Q: The target is a bacterial DUF2147 domain-containing protein: MKNLILSLTILLSSLVVSANETNPKIYGYWLNNDSEILLIQTNNTFSRRYQSEVLAKGELIIGDNNISVLRTDTGEEYKLEYFLGEKTLVVKKPNSDEAWLFTKVGD

The starting binder is a nanobody: EVQLVESGGGLVQPGGSLTLSCAASGFTISDYRLAWYRQAPGKKRELVAFIYDPGNASYMDSVKGRFTISRDNAKNSVYLQMNSLRAEDTAVYYCAAVSLVELRVSWGQGTLVTVSS

Where do they meet?

A: The site spans target strand residues Y29, L31, N32, S35, I37, R49, T103 and V105, plus loop residues N33, Q51 and S52. The binder reaches it with its three CDR loops and part of its framework. Numbering is sequential along each chain, with no antibody scheme, and both chains have a V105. All structures and binding outcomes here are predicted, not measured.

Q: Binder Y52, in CDR2, only grazes target V105. What does Y52L do to affinity?

A: It leaves predicted affinity about the same, so the starting design remains the incumbent, the best so far. Leucine makes no steady target contact, suggesting the ring's light touch contributes little here.

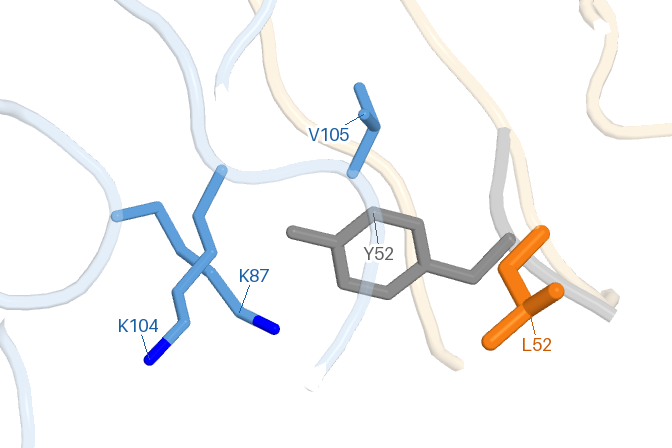
Y52L is shown near target K87, K104 and V105, with the old side chain gray, the new one orange and target residues blue. In every panel, a dashed line is a polar contact in that particular model; the discussion ignores those that don't recur across predictions.

Q: Binder A57, also in CDR2, has no steady contact with the target. How does the A57T mutant fare?

A: It fares better in the prediction and becomes the incumbent. Threonine just brushes target K87. Its larger, polar side chain may suit that spot, though so faint a contact explains little.

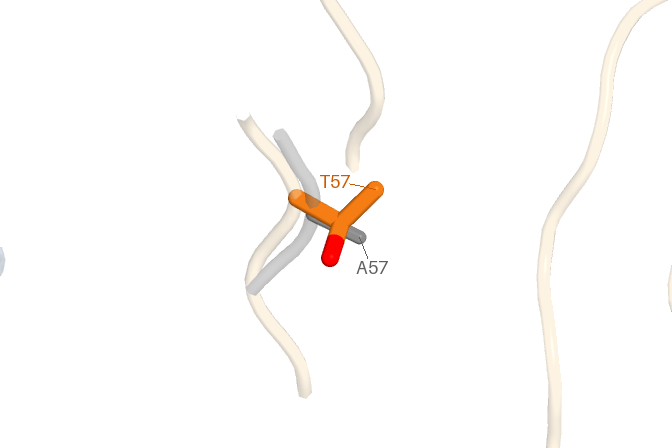
A57T is shown with no target residue near enough to draw.

Q: In CDR3, binder L100 rests against target Y29 and V105. Characterise the effect of L100F.

A: Very unfavourable: modelled binding suffers greatly. The mutant cannot be placed reliably on the target. The space by those two residues probably suits a branched aliphatic chain better than a broad, rigid ring.

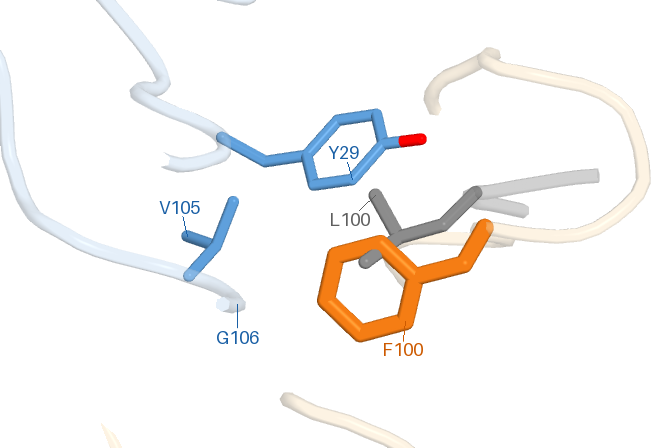
L100F is shown beside target Y29, V105 and G106.

Q: Binder F50, in CDR2, leans on target V105. Is F50Y expected to increase affinity?

A: No, a decrease is expected. Tyrosine keeps the contact and adds a hydrogen bond to the backbone of target V105. That bond may not repay the cost of fitting in a hydroxyl and stripping away its water.

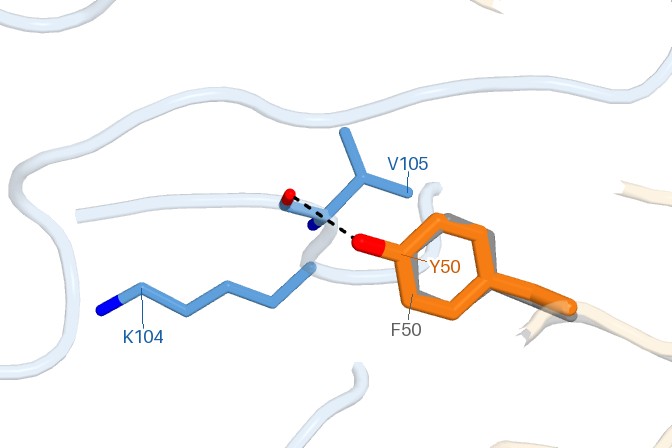
F50Y is shown with target K104 and V105.

Q: Binder E102, in CDR3, hydrogen-bonds through its backbone to target S52. Is binding better after E102Y, or not?

A: It is predicted to be far worse. The backbone bond survives, but binder framework residue Y37 loses its packing against target S35. The bulky ring may shift how the binder sits.

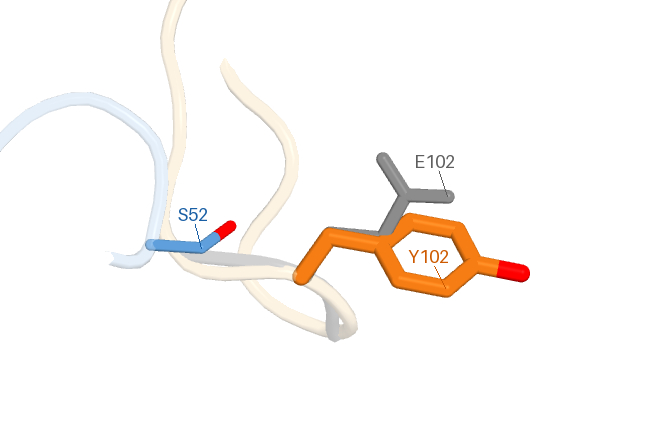
E102Y is shown next to target S52.

Q: Binder R104, in CDR3, lies against target Q51 and hydrogen-bonds to target S52. Is R104W an improvement?

A: No, it is a large regression in computed binding. Tryptophan still meets target Q51 but loses the hydrogen bond. A big hydrophobic ring is probably a poor match for this polar loop.

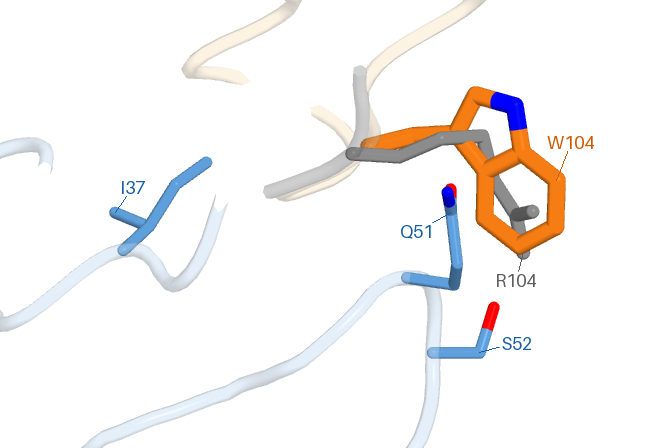
R104W is shown with target I37, Q51 and S52.

Q: Back at binder F50, which touches target V105, what does F50L do to affinity?

A: It raises predicted affinity, and the incumbent now carries F50L/A57T. Leucine keeps the contact, and binder R33 now packs against target V105 too. A smaller hydrophobic side chain may let its neighbours settle closer.

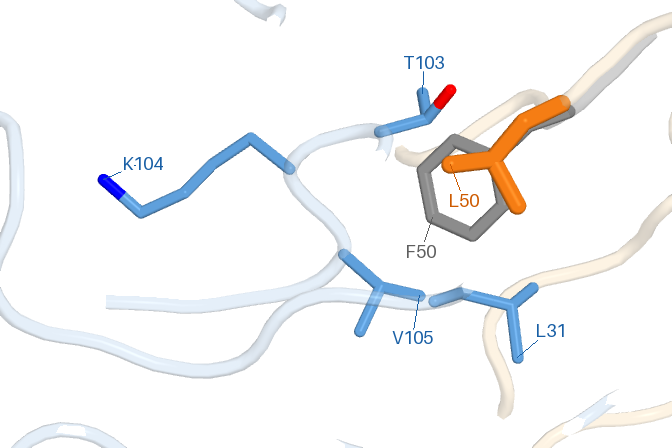
F50L is shown among target L31, T103, K104 and V105.

Q: Binder L103, in CDR3, nestles against target Y29, I37 and R49, and shares a backbone-to-backbone hydrogen bond with target S52. How does L103D fare?

A: It fares far worse in the prediction, and no convincing arrangement of the complex emerges. Aspartate likely removes hydrophobic packing and buries a charge, a cost that nearby target R49 apparently cannot offset.

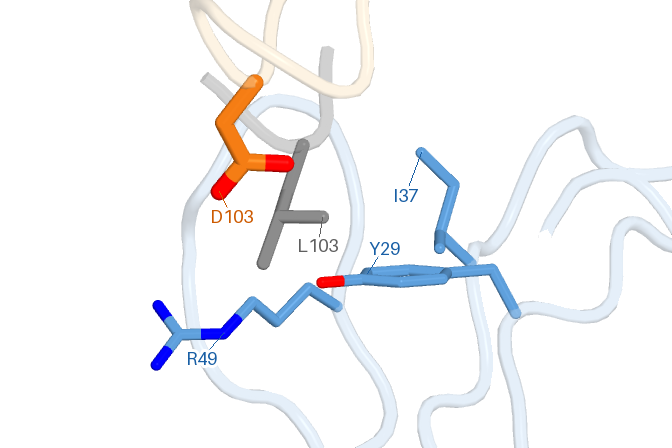
L103D is overlaid on the incumbent's pose, with target Y29, I37 and R49.

Q: In the current incumbent, binder Y52 packs against target V105 and hydrogen-bonds to the backbones of target K104 and V105. Characterise the effect of Y52L here.

A: Favourable: modelled binding improves, making F50L/Y52L/A57T the incumbent. Leucine gives up the hydrogen bonds but sits against target V105, which it does not steadily touch in the starting background. Leucine at binder position 50 may let it fit more closely. A neutral mutation can thus become useful once its surroundings change.

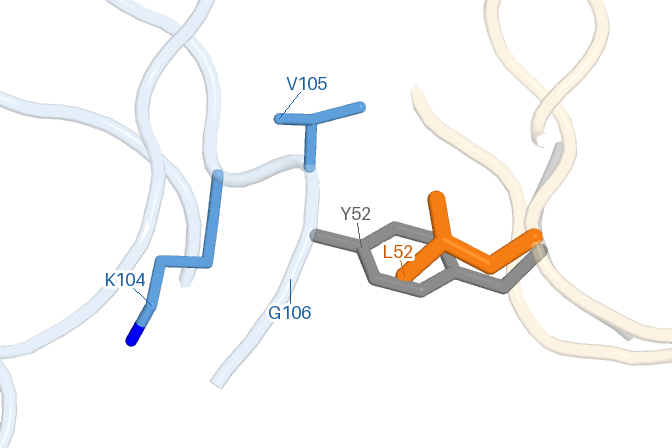
Y52L is shown with target K104, V105 and G106.

Q: Binder N56, in CDR2, hydrogen-bonds to target K87. Is binding better after N56D?

A: Predicted binding is essentially unchanged, so asparagine stays. Aspartate forms a salt bridge with target K87, but the added attraction may be cancelled by the cost of drawing charged groups out of water.

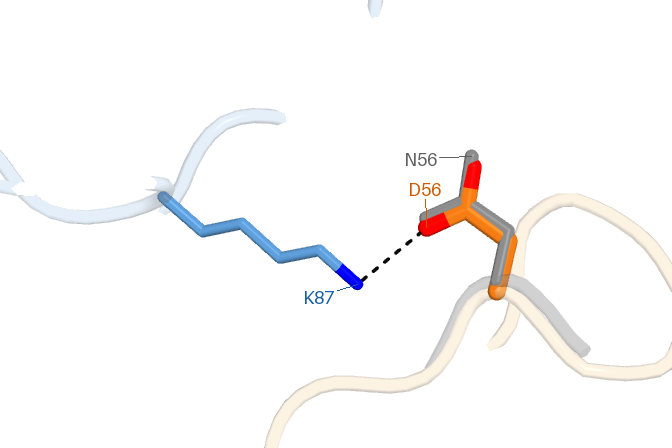
N56D is shown beside target K87.

Q: The binder's own V105, in CDR3, makes a backbone hydrogen bond to target Q51. Does V105Q represent an improvement?

A: No, a steep regression is predicted. Glutamine keeps that bond, touches target S35 and hydrogen-bonds to its backbone. However, binder Y37 loses its bond to the backbone of target N32, so the longer chain may gain its contacts at the framework's expense.

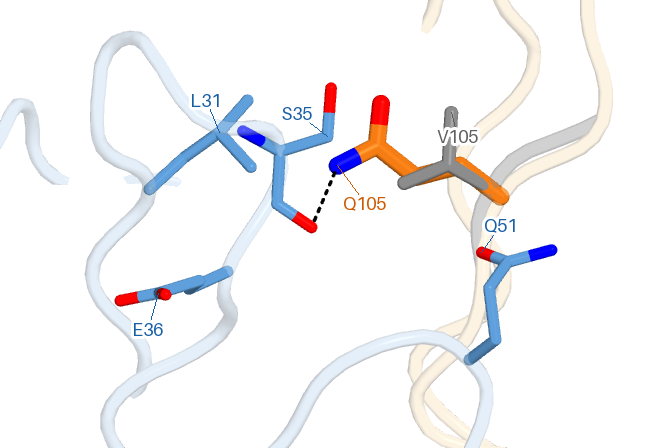
Binder V105Q is shown with target L31, S35, E36 and Q51.

Q: Binder R104 now only rests against target Q51. What does R104H do to affinity?

A: It leaves computed affinity about where it is, and the incumbent stands. Histidine rests on the same residue, suggesting this contact does not need arginine's length or full charge.

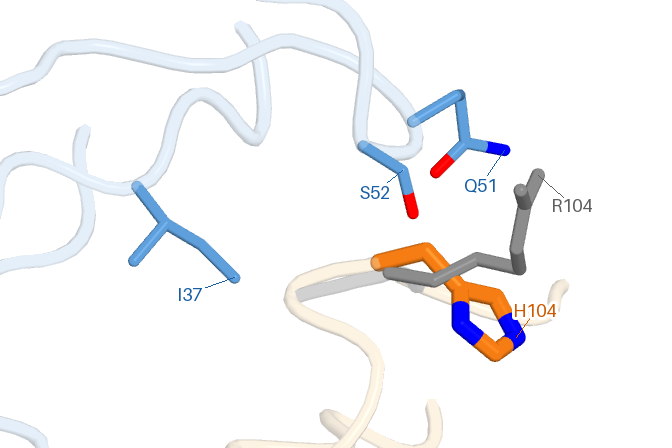
R104H is shown near target I37, Q51 and S52.

Q: Binder E102 still has its backbone bond to target S52. How does E102Q fare against the incumbent?

A: It fares about equally in the prediction and is not carried forward. Glutamine is similar in size and preserves the bond, so the negative charge appears dispensable.

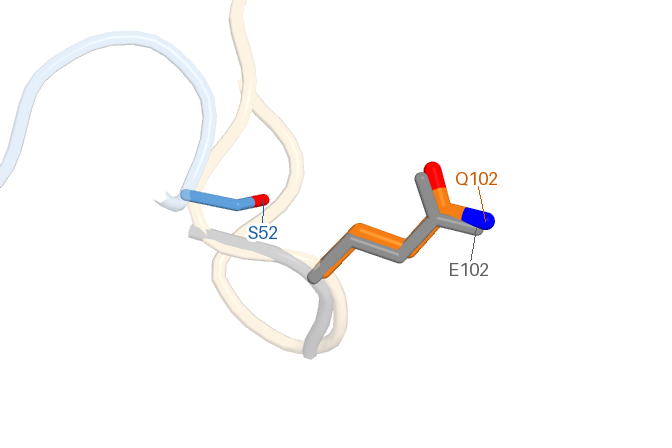
E102Q is shown with target S52.

Q: Returning to binder V105 and its backbone bond to target Q51, characterise the effect of V105H.

A: Unfavourable: predicted binding suffers. Histidine retains the bond and adds packing against target S35 and I37. As with glutamine, extra contacts bring no benefit, perhaps because a larger, more polar residue fits less comfortably than valine.

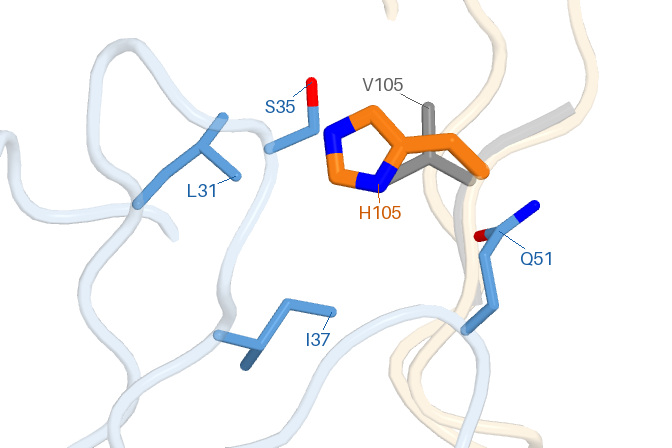
Binder V105H is shown among target L31, S35, I37 and Q51.

Q: Binder L50 sits against target V105. Is restoring phenylalanine with L50F expected to increase affinity?

A: No, a large decrease is expected. The ring still reaches target V105, but binder L52 no longer does. This suggests the two positions are coupled, with a ring at 50 holding the leucine at 52 off the target.

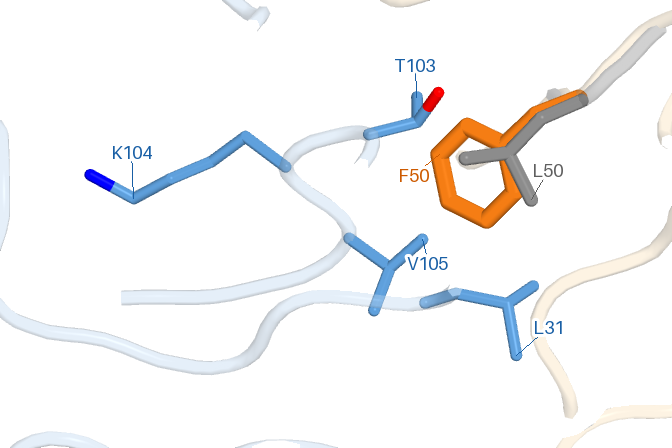
L50F is shown with target L31, T103, K104 and V105.

Q: At that same contact between binder L50 and target V105, is binding better after L50S, or not?

A: Modelled binding is much worse, with no dependable placement of the binder. Serine is probably too small and polar to cover the target's valine. Taken with the aromatic mutants, this points to a medium-sized hydrophobic side chain here.

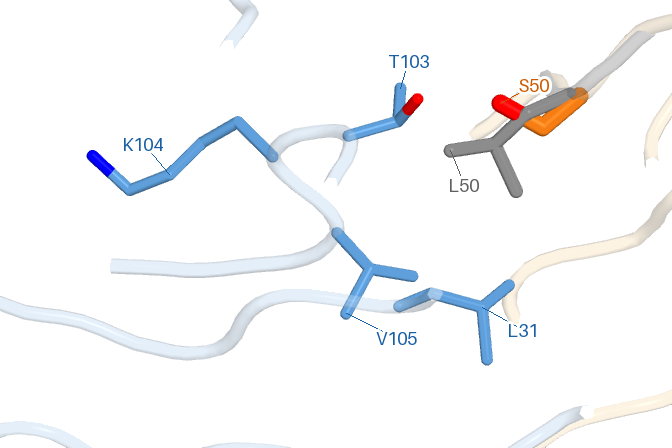
L50S is overlaid on the incumbent's pose, with target L31, T103, K104 and V105.

Q: Binder R104 lies along target Q51. Does R104K represent an improvement?

A: No, predicted binding is neither better nor worse, so arginine stays. Lysine makes the same contact. The position seems to accept several polar side chains, and tryptophan's trouble more likely lies in its bulk or hydrophobicity.

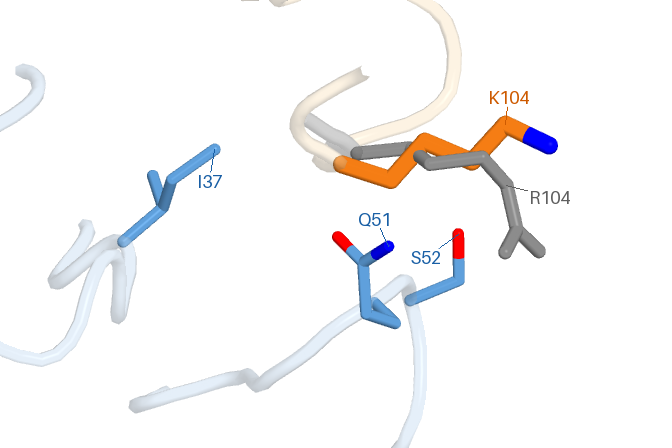
R104K is shown beside target I37, Q51 and S52.

Q: Binder L52 presses against target V105. What does L52K do to affinity?

A: It sharply reduces predicted affinity and leaves the binder's position uncertain. Lysine would put a charge beside a hydrophobic contact and near target K104, either of which could be costly.

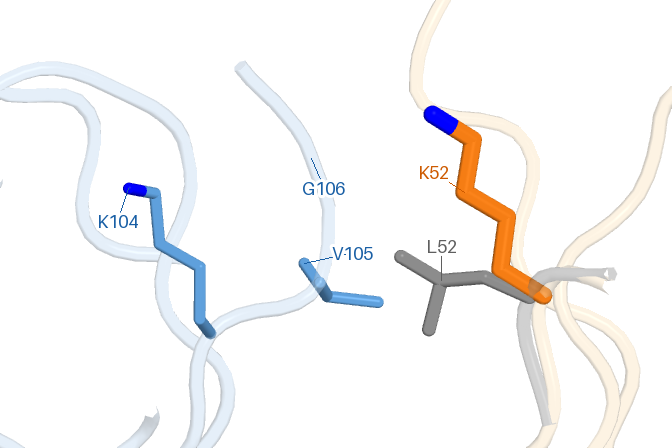
L52K is overlaid on the incumbent's pose, with target K104, V105 and G106.

Q: Binder R33, in CDR1, packs against target V105 and hydrogen-bonds to its backbone. How does R33H fare?

A: It fares far worse in the prediction. Histidine keeps both interactions, so the contacts do not explain the drop. Arginine's reach or charge may matter.

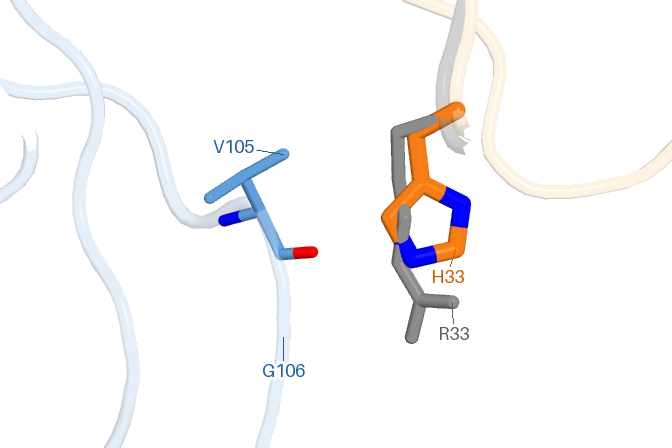
R33H is shown with target V105 and G106.

Q: Which design is best overall?

A: The F50L/Y52L/A57T mutant, which is predicted to bind far better than the start and has a confidently modelled interface. Its sequence is: EVQLVESGGGLVQPGGSLTLSCAASGFTISDYRLAWYRQAPGKKRELVALILDPGNTSYMDSVKGRFTISRDNAKNSVYLQMNSLRAEDTAVYYCAAVSLVELRVSWGQGTLVTVSS

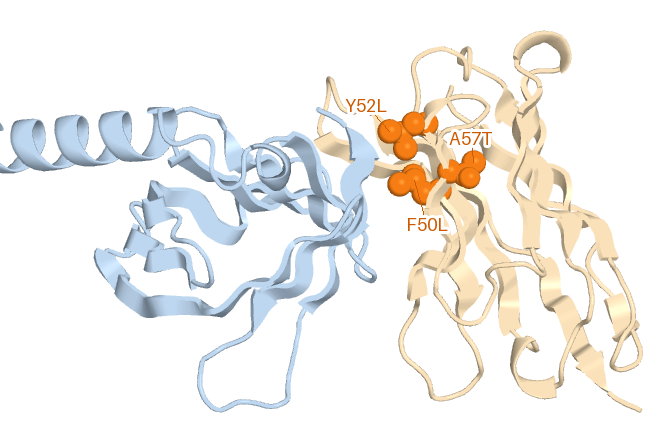
The whole complex is shown with the target pale blue, the binder pale orange and the F50L/Y52L/A57T side chains as orange spheres.

Q: What does this target want from a binder?

A: The predictions favour close aliphatic packing on two patches. Target V105 is surrounded by binder L50, L52 and L100, along with R33, which also bonds to its backbone. Target Y29, I37 and R49 receive binder L103. Leucine suits all four positions, though its advantage at 52 appears to depend on leucine at 50, and arginine is preferred to histidine at 33.

Around these patches, the binder's CDR3 backbone bonds to target Q51 and S52, while binder framework residues Y37, L47 and W107 cover target L31, N32, N33 and S35. Threonine is favoured at binder 57, whose backbone bonds to target K87 in the best design. The binder's polar positions allow some choice: asparagine or aspartate at 56, glutamate or glutamine at 102, and arginine, lysine or histidine at 104.

On the binder, the predictions argue against aromatic rings at 50, 100 and 102, tryptophan at 104, serine at 50, lysine at 52, aspartate at 103, and larger polar replacements for valine at 105. They favour a well-sized side chain that preserves its neighbours' contacts over one that merely adds a hydrogen bond or salt bridge.